The target was superoxide dismutase.

Target sequence: MSEKTIEELLIEHQDNPAVRNNGGGFWNHCLFWDTLASKPTTPSNELLSTINDTFGSLDGLKDEIKSSALKRFGSGWAWLCVSSGSLSVCSTPNQDNPLMTGDGIPILGVDVWEHAYYKKFGPARGDYIDSWWNVINWEKVSEIFDKSNF

Starting minibinder sequence: MEDFIEIFKEAKLSPERKEEIIEELEEMYSSRKKTLEELIKNNGGPEIEKLKEILKEMIEEELQFIEVLKNQ

Backbone model:
């Protein structure tokens, strides 16, 4: 019989707050790193069309995520999610994520934990987010988007 | 971190499965370190430097976590 994956172990125990913090952080950072790219990428036509319909433009999406991230008091994450074939932007506290809260399937997320940036850069959360857009793996984000619609 | 270590111990994993999980985490860390190295090579300017420092800290935290698991 197959043994459980790291993700399965974390999901089984997610009702424990300490497990949620460590397990959520593991999952969130996996998505974060999986959606980084060392070279320029662009969204698929399907993803870009859906972004345009929902947010007006790719810049509109970026503004919405940045606003959501900046409005989050304290540590957390800001997300682009798929729910019932629609895109939405949300944020979660600490190491929670939309799968845990039931708000949708995250396809892109940015870490705005105070530990990650506060010690080094003070209140430069906006500059960090602006920098992050330059290194997004839109091919990976598009792949996750396609899988979430099925 | 200590609670995941407890789950790792309590899951009744074979020694082989524990080693496999640790190897999977080490491969993930190696891949993230390679991504960061490539980002550093391909990107410059003062605004990206803040992101680079944040990514370095994330990798350092992951290394500490993996080292704790290896000692279980």
């Amino acid at each position: 019989m197959s043994e459980k994956t790291i993700e399965e172990l974390l999901i089984e125990h997610q009702d424990n707050p300490a497990v949620r913090n460590n397990g959520g952080g593991f999952w969130n950072h996996c998505l974060f790193w999986d959606t980084l790219a060392s070279k320029p990428t662009t969204p698929s036509n399907e993803l870009l069309s859906t972004i345009n319909d929902t947010f007006g433009s790719l810049d509109g999406l970026k503004d919405e995520i940045k606003s959501s991230a900046l409005k989050r008091f304290g540590s957390g994450w800001a997300w682009l999610c798929v729910s019932s074939g629609s895109l939405s932007v949300c944020s979660t506290p600490n190491q929670d994520n939309p799968l845990m809260t039931g708000d949708g399937i995250p396809i892109l997320g940015v870490d705005v934990w105070e530990h990650a940036y506060y010690k080094k850069f003070g209140p430069a959360r906006g500059d960090y987010i602006d920098s992050w857009w330059n290194v997004i793996n839109w091919e990976k984000v598009s792949e996750i988007f396609d899988k979430s619609n099925f | 971190m200590e609670d995941f270590i407890e789950i790792f111990k309590e899951a009744k994993l074979s020694p082989e499965r524990k080693e496999e999980i640790i190897e999977e985490l080490e491969e993930m860390y190696s891949s993230r370190k390679k991504t960061l190295e490539e980002l550093i090579k391909n990107n410059g300017g003062p605004e990206i430097e803040k992101l680079k420092e944040i990514l370095k800290e994330m990798i350092e935290e992951e290394l500490q976590f993996i080292e704790v698991l290896k000692n279980q």

All structures and binding effects described here were computed, not measured.

The first candidate was Arg32Glu + Glu38Asp. In the binder's second helix, Arg32 lay against target Trp33, while Glu38 only grazed target Ser38. Introduced into this binder, the pair was a predicted setback for binding. No reliable binding arrangement emerged. Glutamate may have been a poor substitute for arginine, whose positive charge suits an aromatic ring.

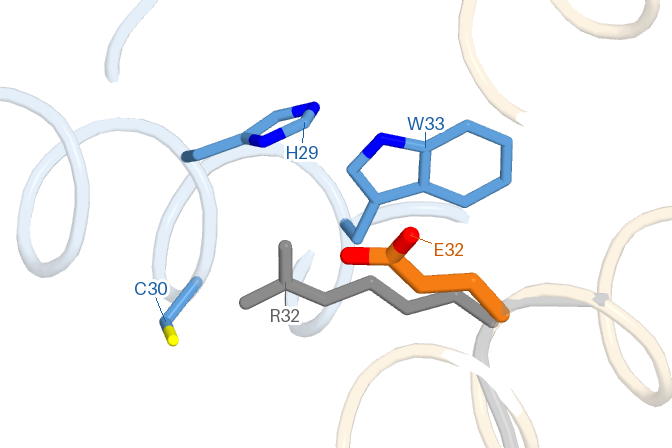
Arg32Glu near target His29, Cys30 and Trp33, with the old side chain gray, the new one orange and target residues blue. Dashes in these pictures mark polar contacts in a single prediction; a bond that most other predictions lack is treated as absent in the text.

In Arg17Tyr + Leu39Asn, the original arginine formed a salt bridge with target Glu3 and a hydrogen bond to the target's Lys4 backbone, and the leucine contacted target Val135. The predicted effect on affinity was strongly detrimental. The binder could not be placed with confidence, perhaps because it gave up both charge pairing and nonpolar packing.

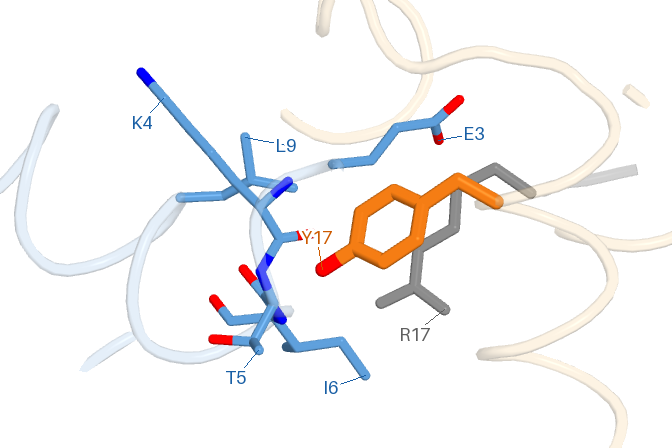
Arg17Tyr, overlaid on the parent pose, near target Glu3, Lys4 and Ile6.

Arg17Asn + Leu36Phe replaced the same arginine, along with a leucine that lacked lasting target contact. The changes were predicted to hurt binding severely, and the pose was uncertain. Asparagine, like tyrosine, lacked the charge to pair with target Glu3, a possible common cause.

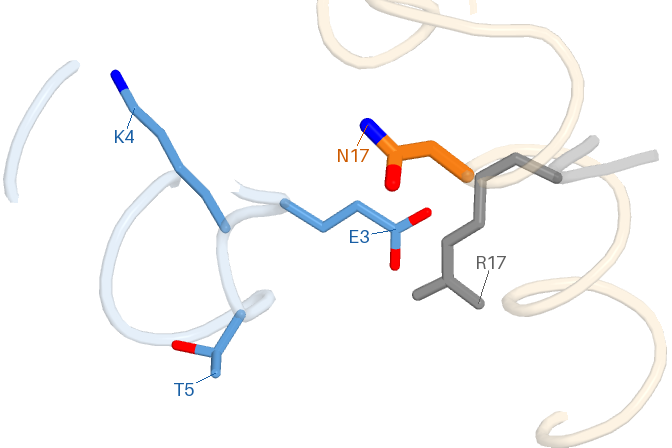
Arg17Asn near target Glu3, Lys4 and Thr5.

Asp3Tyr + Glu38Arg altered a first-helix aspartate resting on target Ala18 and the glutamate beside target Ser38. It was likely an improvement, by prediction, and became the parent sequence. Tyr3 packed against target Leu10, Val19, Asn22, Gly23 and Phe26 and hydrogen-bonded to the Phe26 backbone. Nearby, binder Phe4 shifted from target Leu10 to Phe26, and binder Glu6 gained a hydrogen bond to target Asn16. Since Arg38 hardly reached the target, the tyrosine's broad ring and polar tip probably contributed more, although neither change was tested alone.

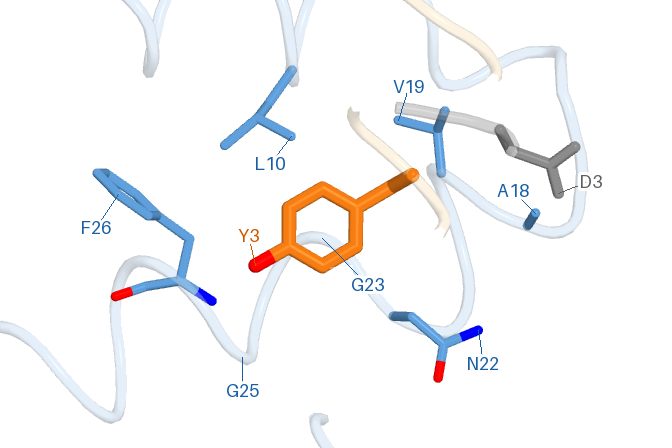
Asp3Tyr near target Leu10, Val19, Asn22 and Phe26.

Tyr3Asp + Leu51Phe restored the aspartate at that site and enlarged a third-helix leucine touching target Tyr128 and Ser131. In this variant, the binder's predicted hold on the target was much weaker. No dependable pose was found, plausibly in part because a short, charged residue could not cover the surface that tyrosine had.

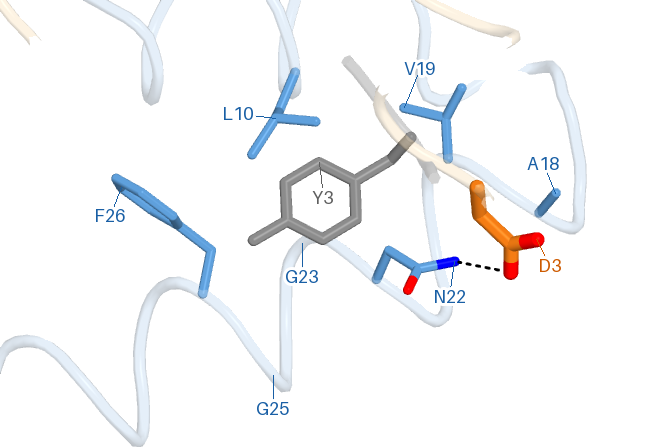
Tyr3Asp near target Ala18, Val19, Asn22 and Phe26.

Arg17Trp + Ile21Tyr exchanged the arginine at target Glu3 and Lys4 and an isoleucine on target Ile6. Introduced together, these changes were a major setback for predicted binding. The new contacts were unresolved, but the bulky rings may have crowded the target's N-terminal segment.

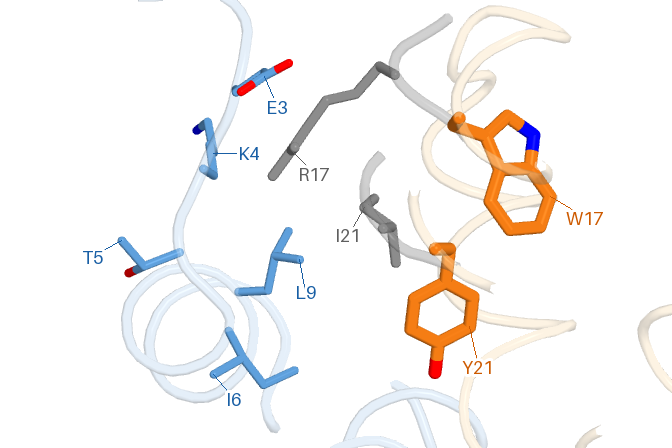
Arg17Trp + Ile21Tyr near target Glu3, Lys4 and Ile6.

Leu51Ile + Glu57Gln reshaped the leucine on target Tyr128 and Ser131 and neutralized a glutamate near the similarly charged target Glu114. The expected effect on affinity was highly detrimental, and no trustworthy complex was obtained. Isoleucine branches closer to the backbone, which may have disturbed packing enough to outweigh any relief of repulsion.

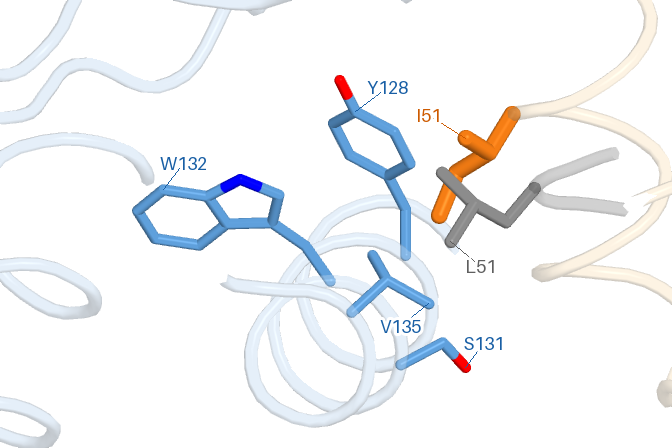
Leu51Ile near target Tyr128, Ser131, Trp132 and Val135.

Next came Ile21Trp + Glu47Thr + Glu61Asn. Binder Ile21 touched target Ile6, the Glu47 backbone hydrogen-bonded to target Ser131, and Glu61 lay near target Glu114. The changes greatly hurt computed binding and left the placement unclear. As with tyrosine earlier, a large ring at binder position 21 may not have fitted.

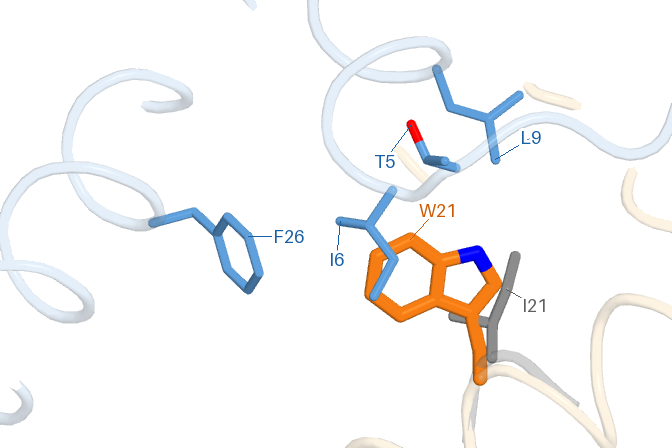
Ile21Trp, overlaid on the parent pose, near target Ile6, Leu9 and Phe26.

Glu10Lys + Leu51Phe changed a glutamate hydrogen-bonded to target Asn16 and the leucine on target Tyr128 and Ser131. The pair was likely a setback for modelled binding. Lys10 kept no steady contact, whereas Phe51 reached target Phe32, Tyr128, Trp132 and Val135. The added aromatic packing apparently either fitted poorly or failed to offset the lost hydrogen bond.

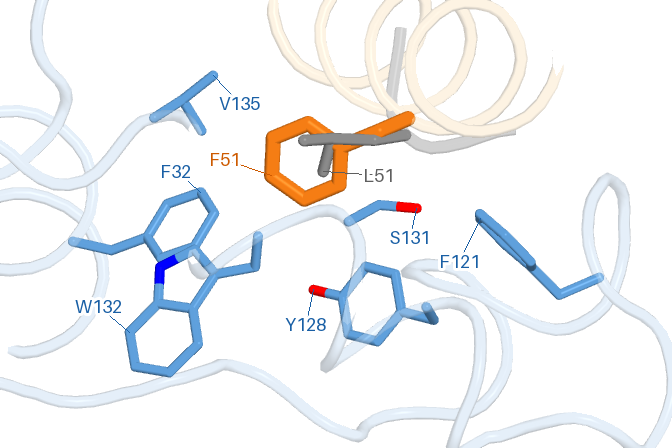
Leu51Phe near target Phe32, Tyr128, Trp132 and Val135.

Tyr3Ile + Glu57Asp + Glu62Arg involved the tyrosine against target Phe26, the glutamate near target Glu114 and a glutamate with no regular partner. In this variant, the binder's modelled hold was far weaker. Its position was uncertain, but isoleucine offered neither a flat ring nor a hydroxyl, which may have contributed.

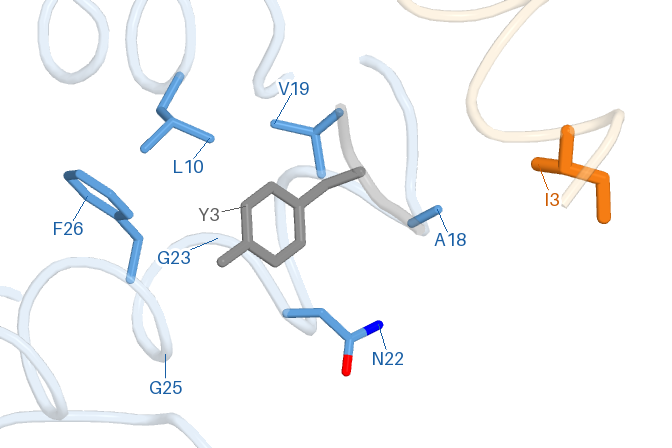
Tyr3Ile, overlaid on the parent pose, near target Val19, Asn22 and Phe26.

Tyr3Gln + Arg32Ala replaced that tyrosine again and truncated the arginine on target Trp33. Introduced into this binder, the pair was a large predicted setback. No reliable pose resulted. Although glutamine can form hydrogen bonds, both changes presumably sacrificed packing surface.

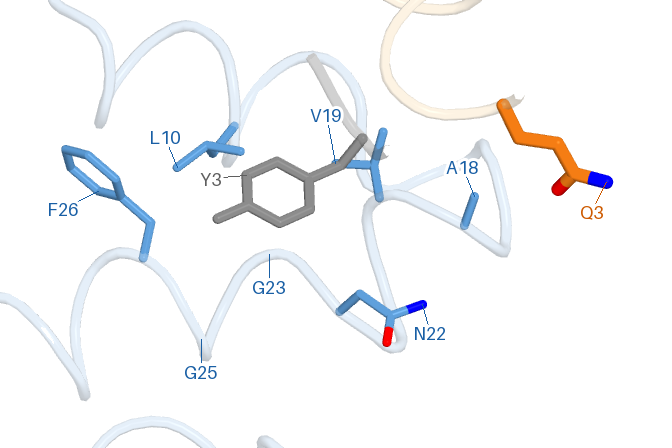
Tyr3Gln, overlaid on the parent pose, near target Val19, Asn22 and Phe26.

In Phe4Leu + Glu24Gln + Leu55Asn, the original phenylalanine touched target Ile6 and Phe26, the glutamate touched target Ile6, and the leucine sat against target Phe32, Trp33 and Leu36. The computed effect on affinity was severely detrimental. Contacts could not be assigned, though a polar asparagine facing that hydrophobic patch was a plausible liability.

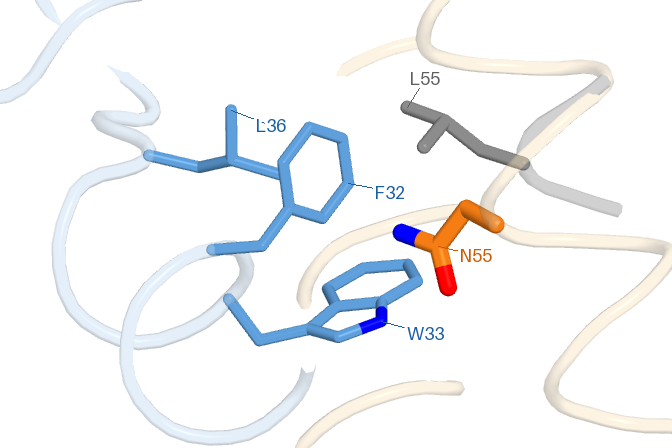
Leu55Asn, overlaid on the parent pose, near target Phe32, Trp33 and Leu36.

Leu39Ile + Lys50Leu altered a leucine on target Ala37, Ser38 and Val135 and a lysine salt-bridged to target Asp127. The changes were predicted to help binding and entered the parent sequence. Ile39 contacted target Leu36 and Val135, Leu50 lay against target Phe121, Ala124, Asp127 and Tyr128, and binder Leu51 gained target Val135. Nonpolar packing here may have been worth more than both the salt bridge and a hydrogen bond lost between binder Asn42 and the target's Ser38 backbone.

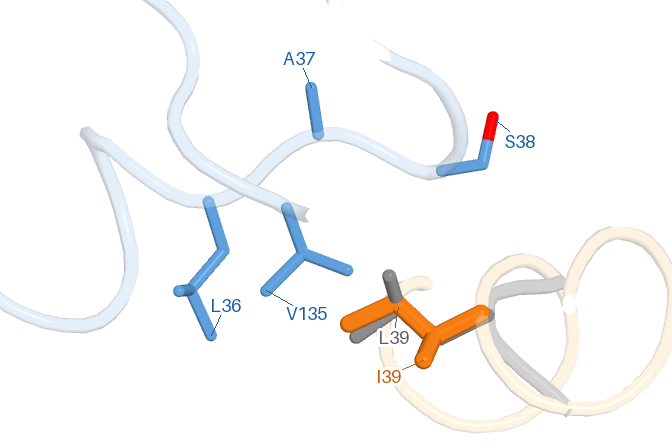
Leu39Ile near target Leu36, Ala37, Ser38 and Val135.

Glu53Ile + Ile54Val + Glu62Gln modified the third helix, where Glu53 touched target Phe121, Ile54 touched target Trp113, Phe121 and Tyr128, and Glu62 had no persistent contact. The combination was likely an improvement in predicted binding and was carried forward. Val54 retained target Trp113 and Tyr128, Ile53 had no steady partner, and Gln62 just brushed target Trp33. These contacts did not explain the gain.

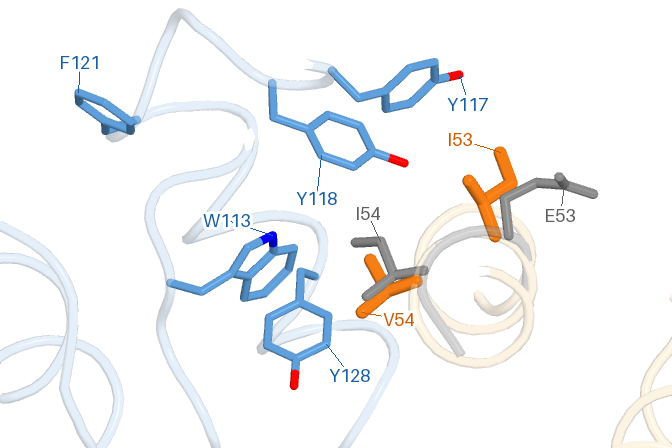
Glu53Ile + Ile54Val near target Trp113, Phe121 and Tyr128.

Tyr3Ala + Glu47Met + Glu61Asp changed the tyrosine at target Phe26, the glutamate whose backbone bonded to target Ser131, and a glutamate now without steady contact. In this variant, the binder's expected hold was much weaker. Met47 kept the backbone bond and packed against target Asp130 and Ser131, while neither Ala3 nor Asp61 engaged the target consistently. Losing the tyrosine's contacts was the most probable cause.

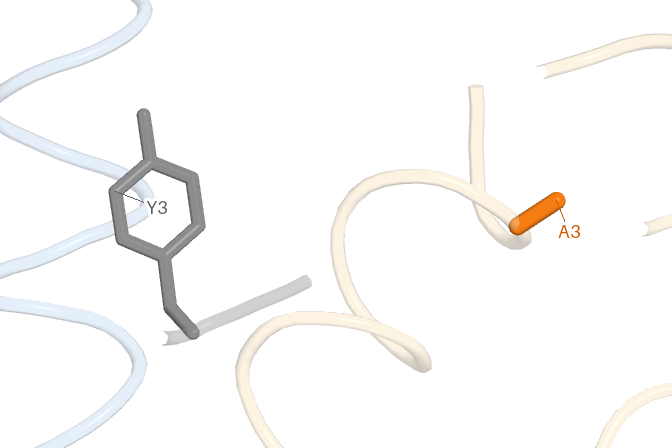
Tyr3Ala, with the parent binder overlaid on the variant's pose.

Glu24Ser + Asn42Glu shortened the glutamate on target Ile6 and replaced an asparagine that hydrogen-bonded to target Ser38 and lay against it and Lys39. Introduced together, they were a setback for computed binding. Glu42 kept the hydrogen bond and the Lys39 contact, but Ser24 lost its partner. Binder Tyr3 also lost target Leu10, Gly23 and the bond to the Phe26 backbone, suggesting looser seating at that end.

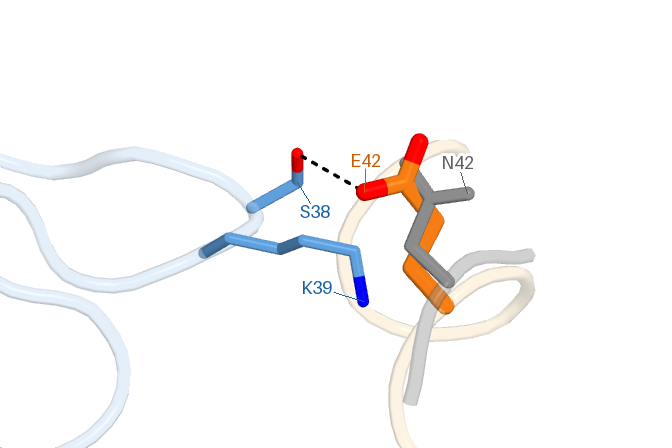
Asn42Glu near target Ser38 and Lys39.

Ile53Glu + Glu57Asp changed residues that made no sustained target contact. The changes were predicted to hurt binding. Neither new residue gained a partner, so local contacts offered no explanation, although the distant hydrogen bond from binder Tyr3 to target Phe26 disappeared.

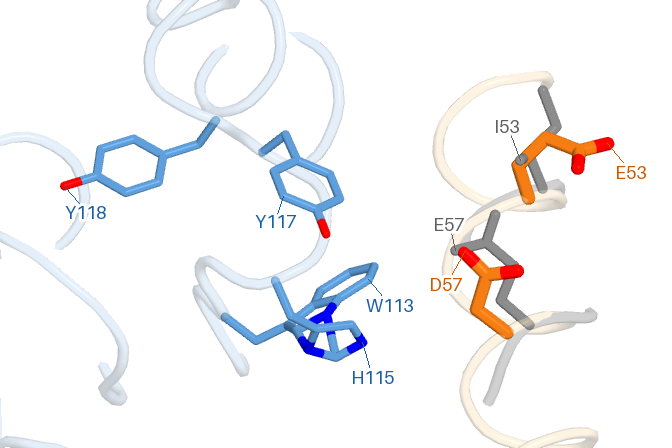
Ile53Glu + Glu57Asp near target Trp113, His115, Tyr117 and Tyr118.

In Leu50Lys + Leu51Glu, the original Leu50 contacted target Ala124, Asp127 and Tyr128, and Leu51 contacted target Tyr128, Ser131, Trp132 and Val135. The pair was likely a major setback for predicted affinity. Lys50 touched only target Lys120, without its earlier salt bridge, and Glu51 only target Ser131. Charged side chains probably suited this largely nonpolar surface poorly, because burying them means shedding bound water.

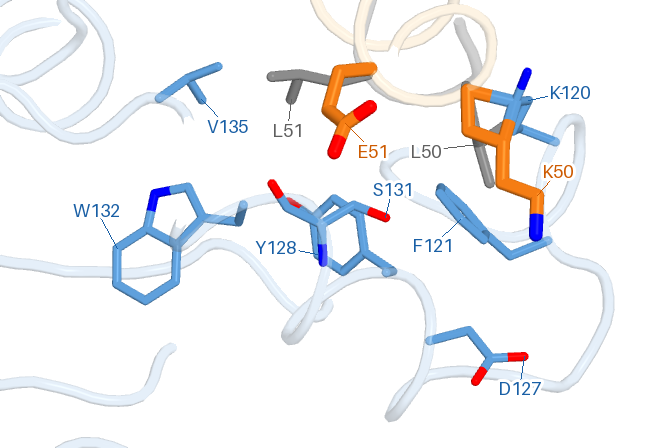
Leu50Lys + Leu51Glu near target Lys120, Tyr128, Ser131 and Trp132.

The best design overall carried Asp3Tyr + Glu38Arg + Leu39Ile + Lys50Leu + Glu53Ile + Ile54Val + Glu62Gln. It was predicted to bind far better than the starting design, with a confidently modelled interface.

Final sequence: MEYFIEIFKEAKLSPERKEEIIEELEEMYSSRKKTLERIIKNNGGPEIELLKIVLKEMIEEQLQFIEVLKNQ

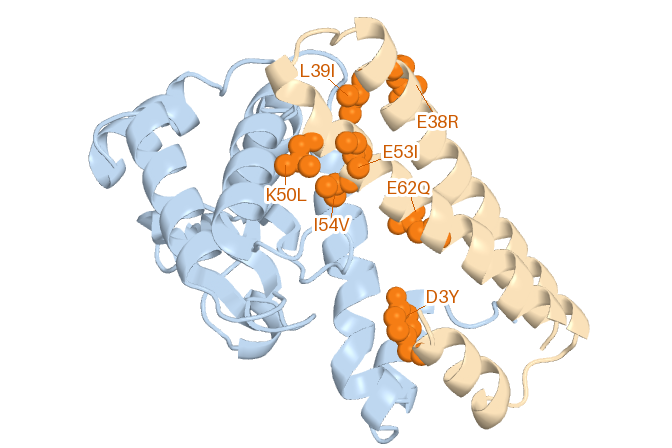
The final complex, with the target pale blue, the binder pale orange and side chains that differ from the start as orange spheres.

Overall, the predictions favored hydrophobic packing bordered by polar contacts, though changes always came in groups and individual roles remained inferences. At one end, they favored tyrosine at binder position 3, packed against target Leu10, Val19 and Phe26 and bonded to the Phe26 backbone. Binder Phe4 and Ile21 covered target Ile6, while binder Arg17 supplied a positive charge for target Glu3 and binder Glu10 a hydrogen bond for target Asn16. In the middle, binder Arg32, Leu55 and Met58 lay against target Trp33. At the other end, the predictions favored aliphatic side chains at binder positions 39, 50, 51 and 54, facing target Leu36, Trp113, Tyr128, Trp132 and Val135. They disfavored candidates that replaced binder Tyr3, Arg17, Arg32 or Leu51, placed a large ring at position 21, made position 55 polar, or put charges at positions 50 and 51 together.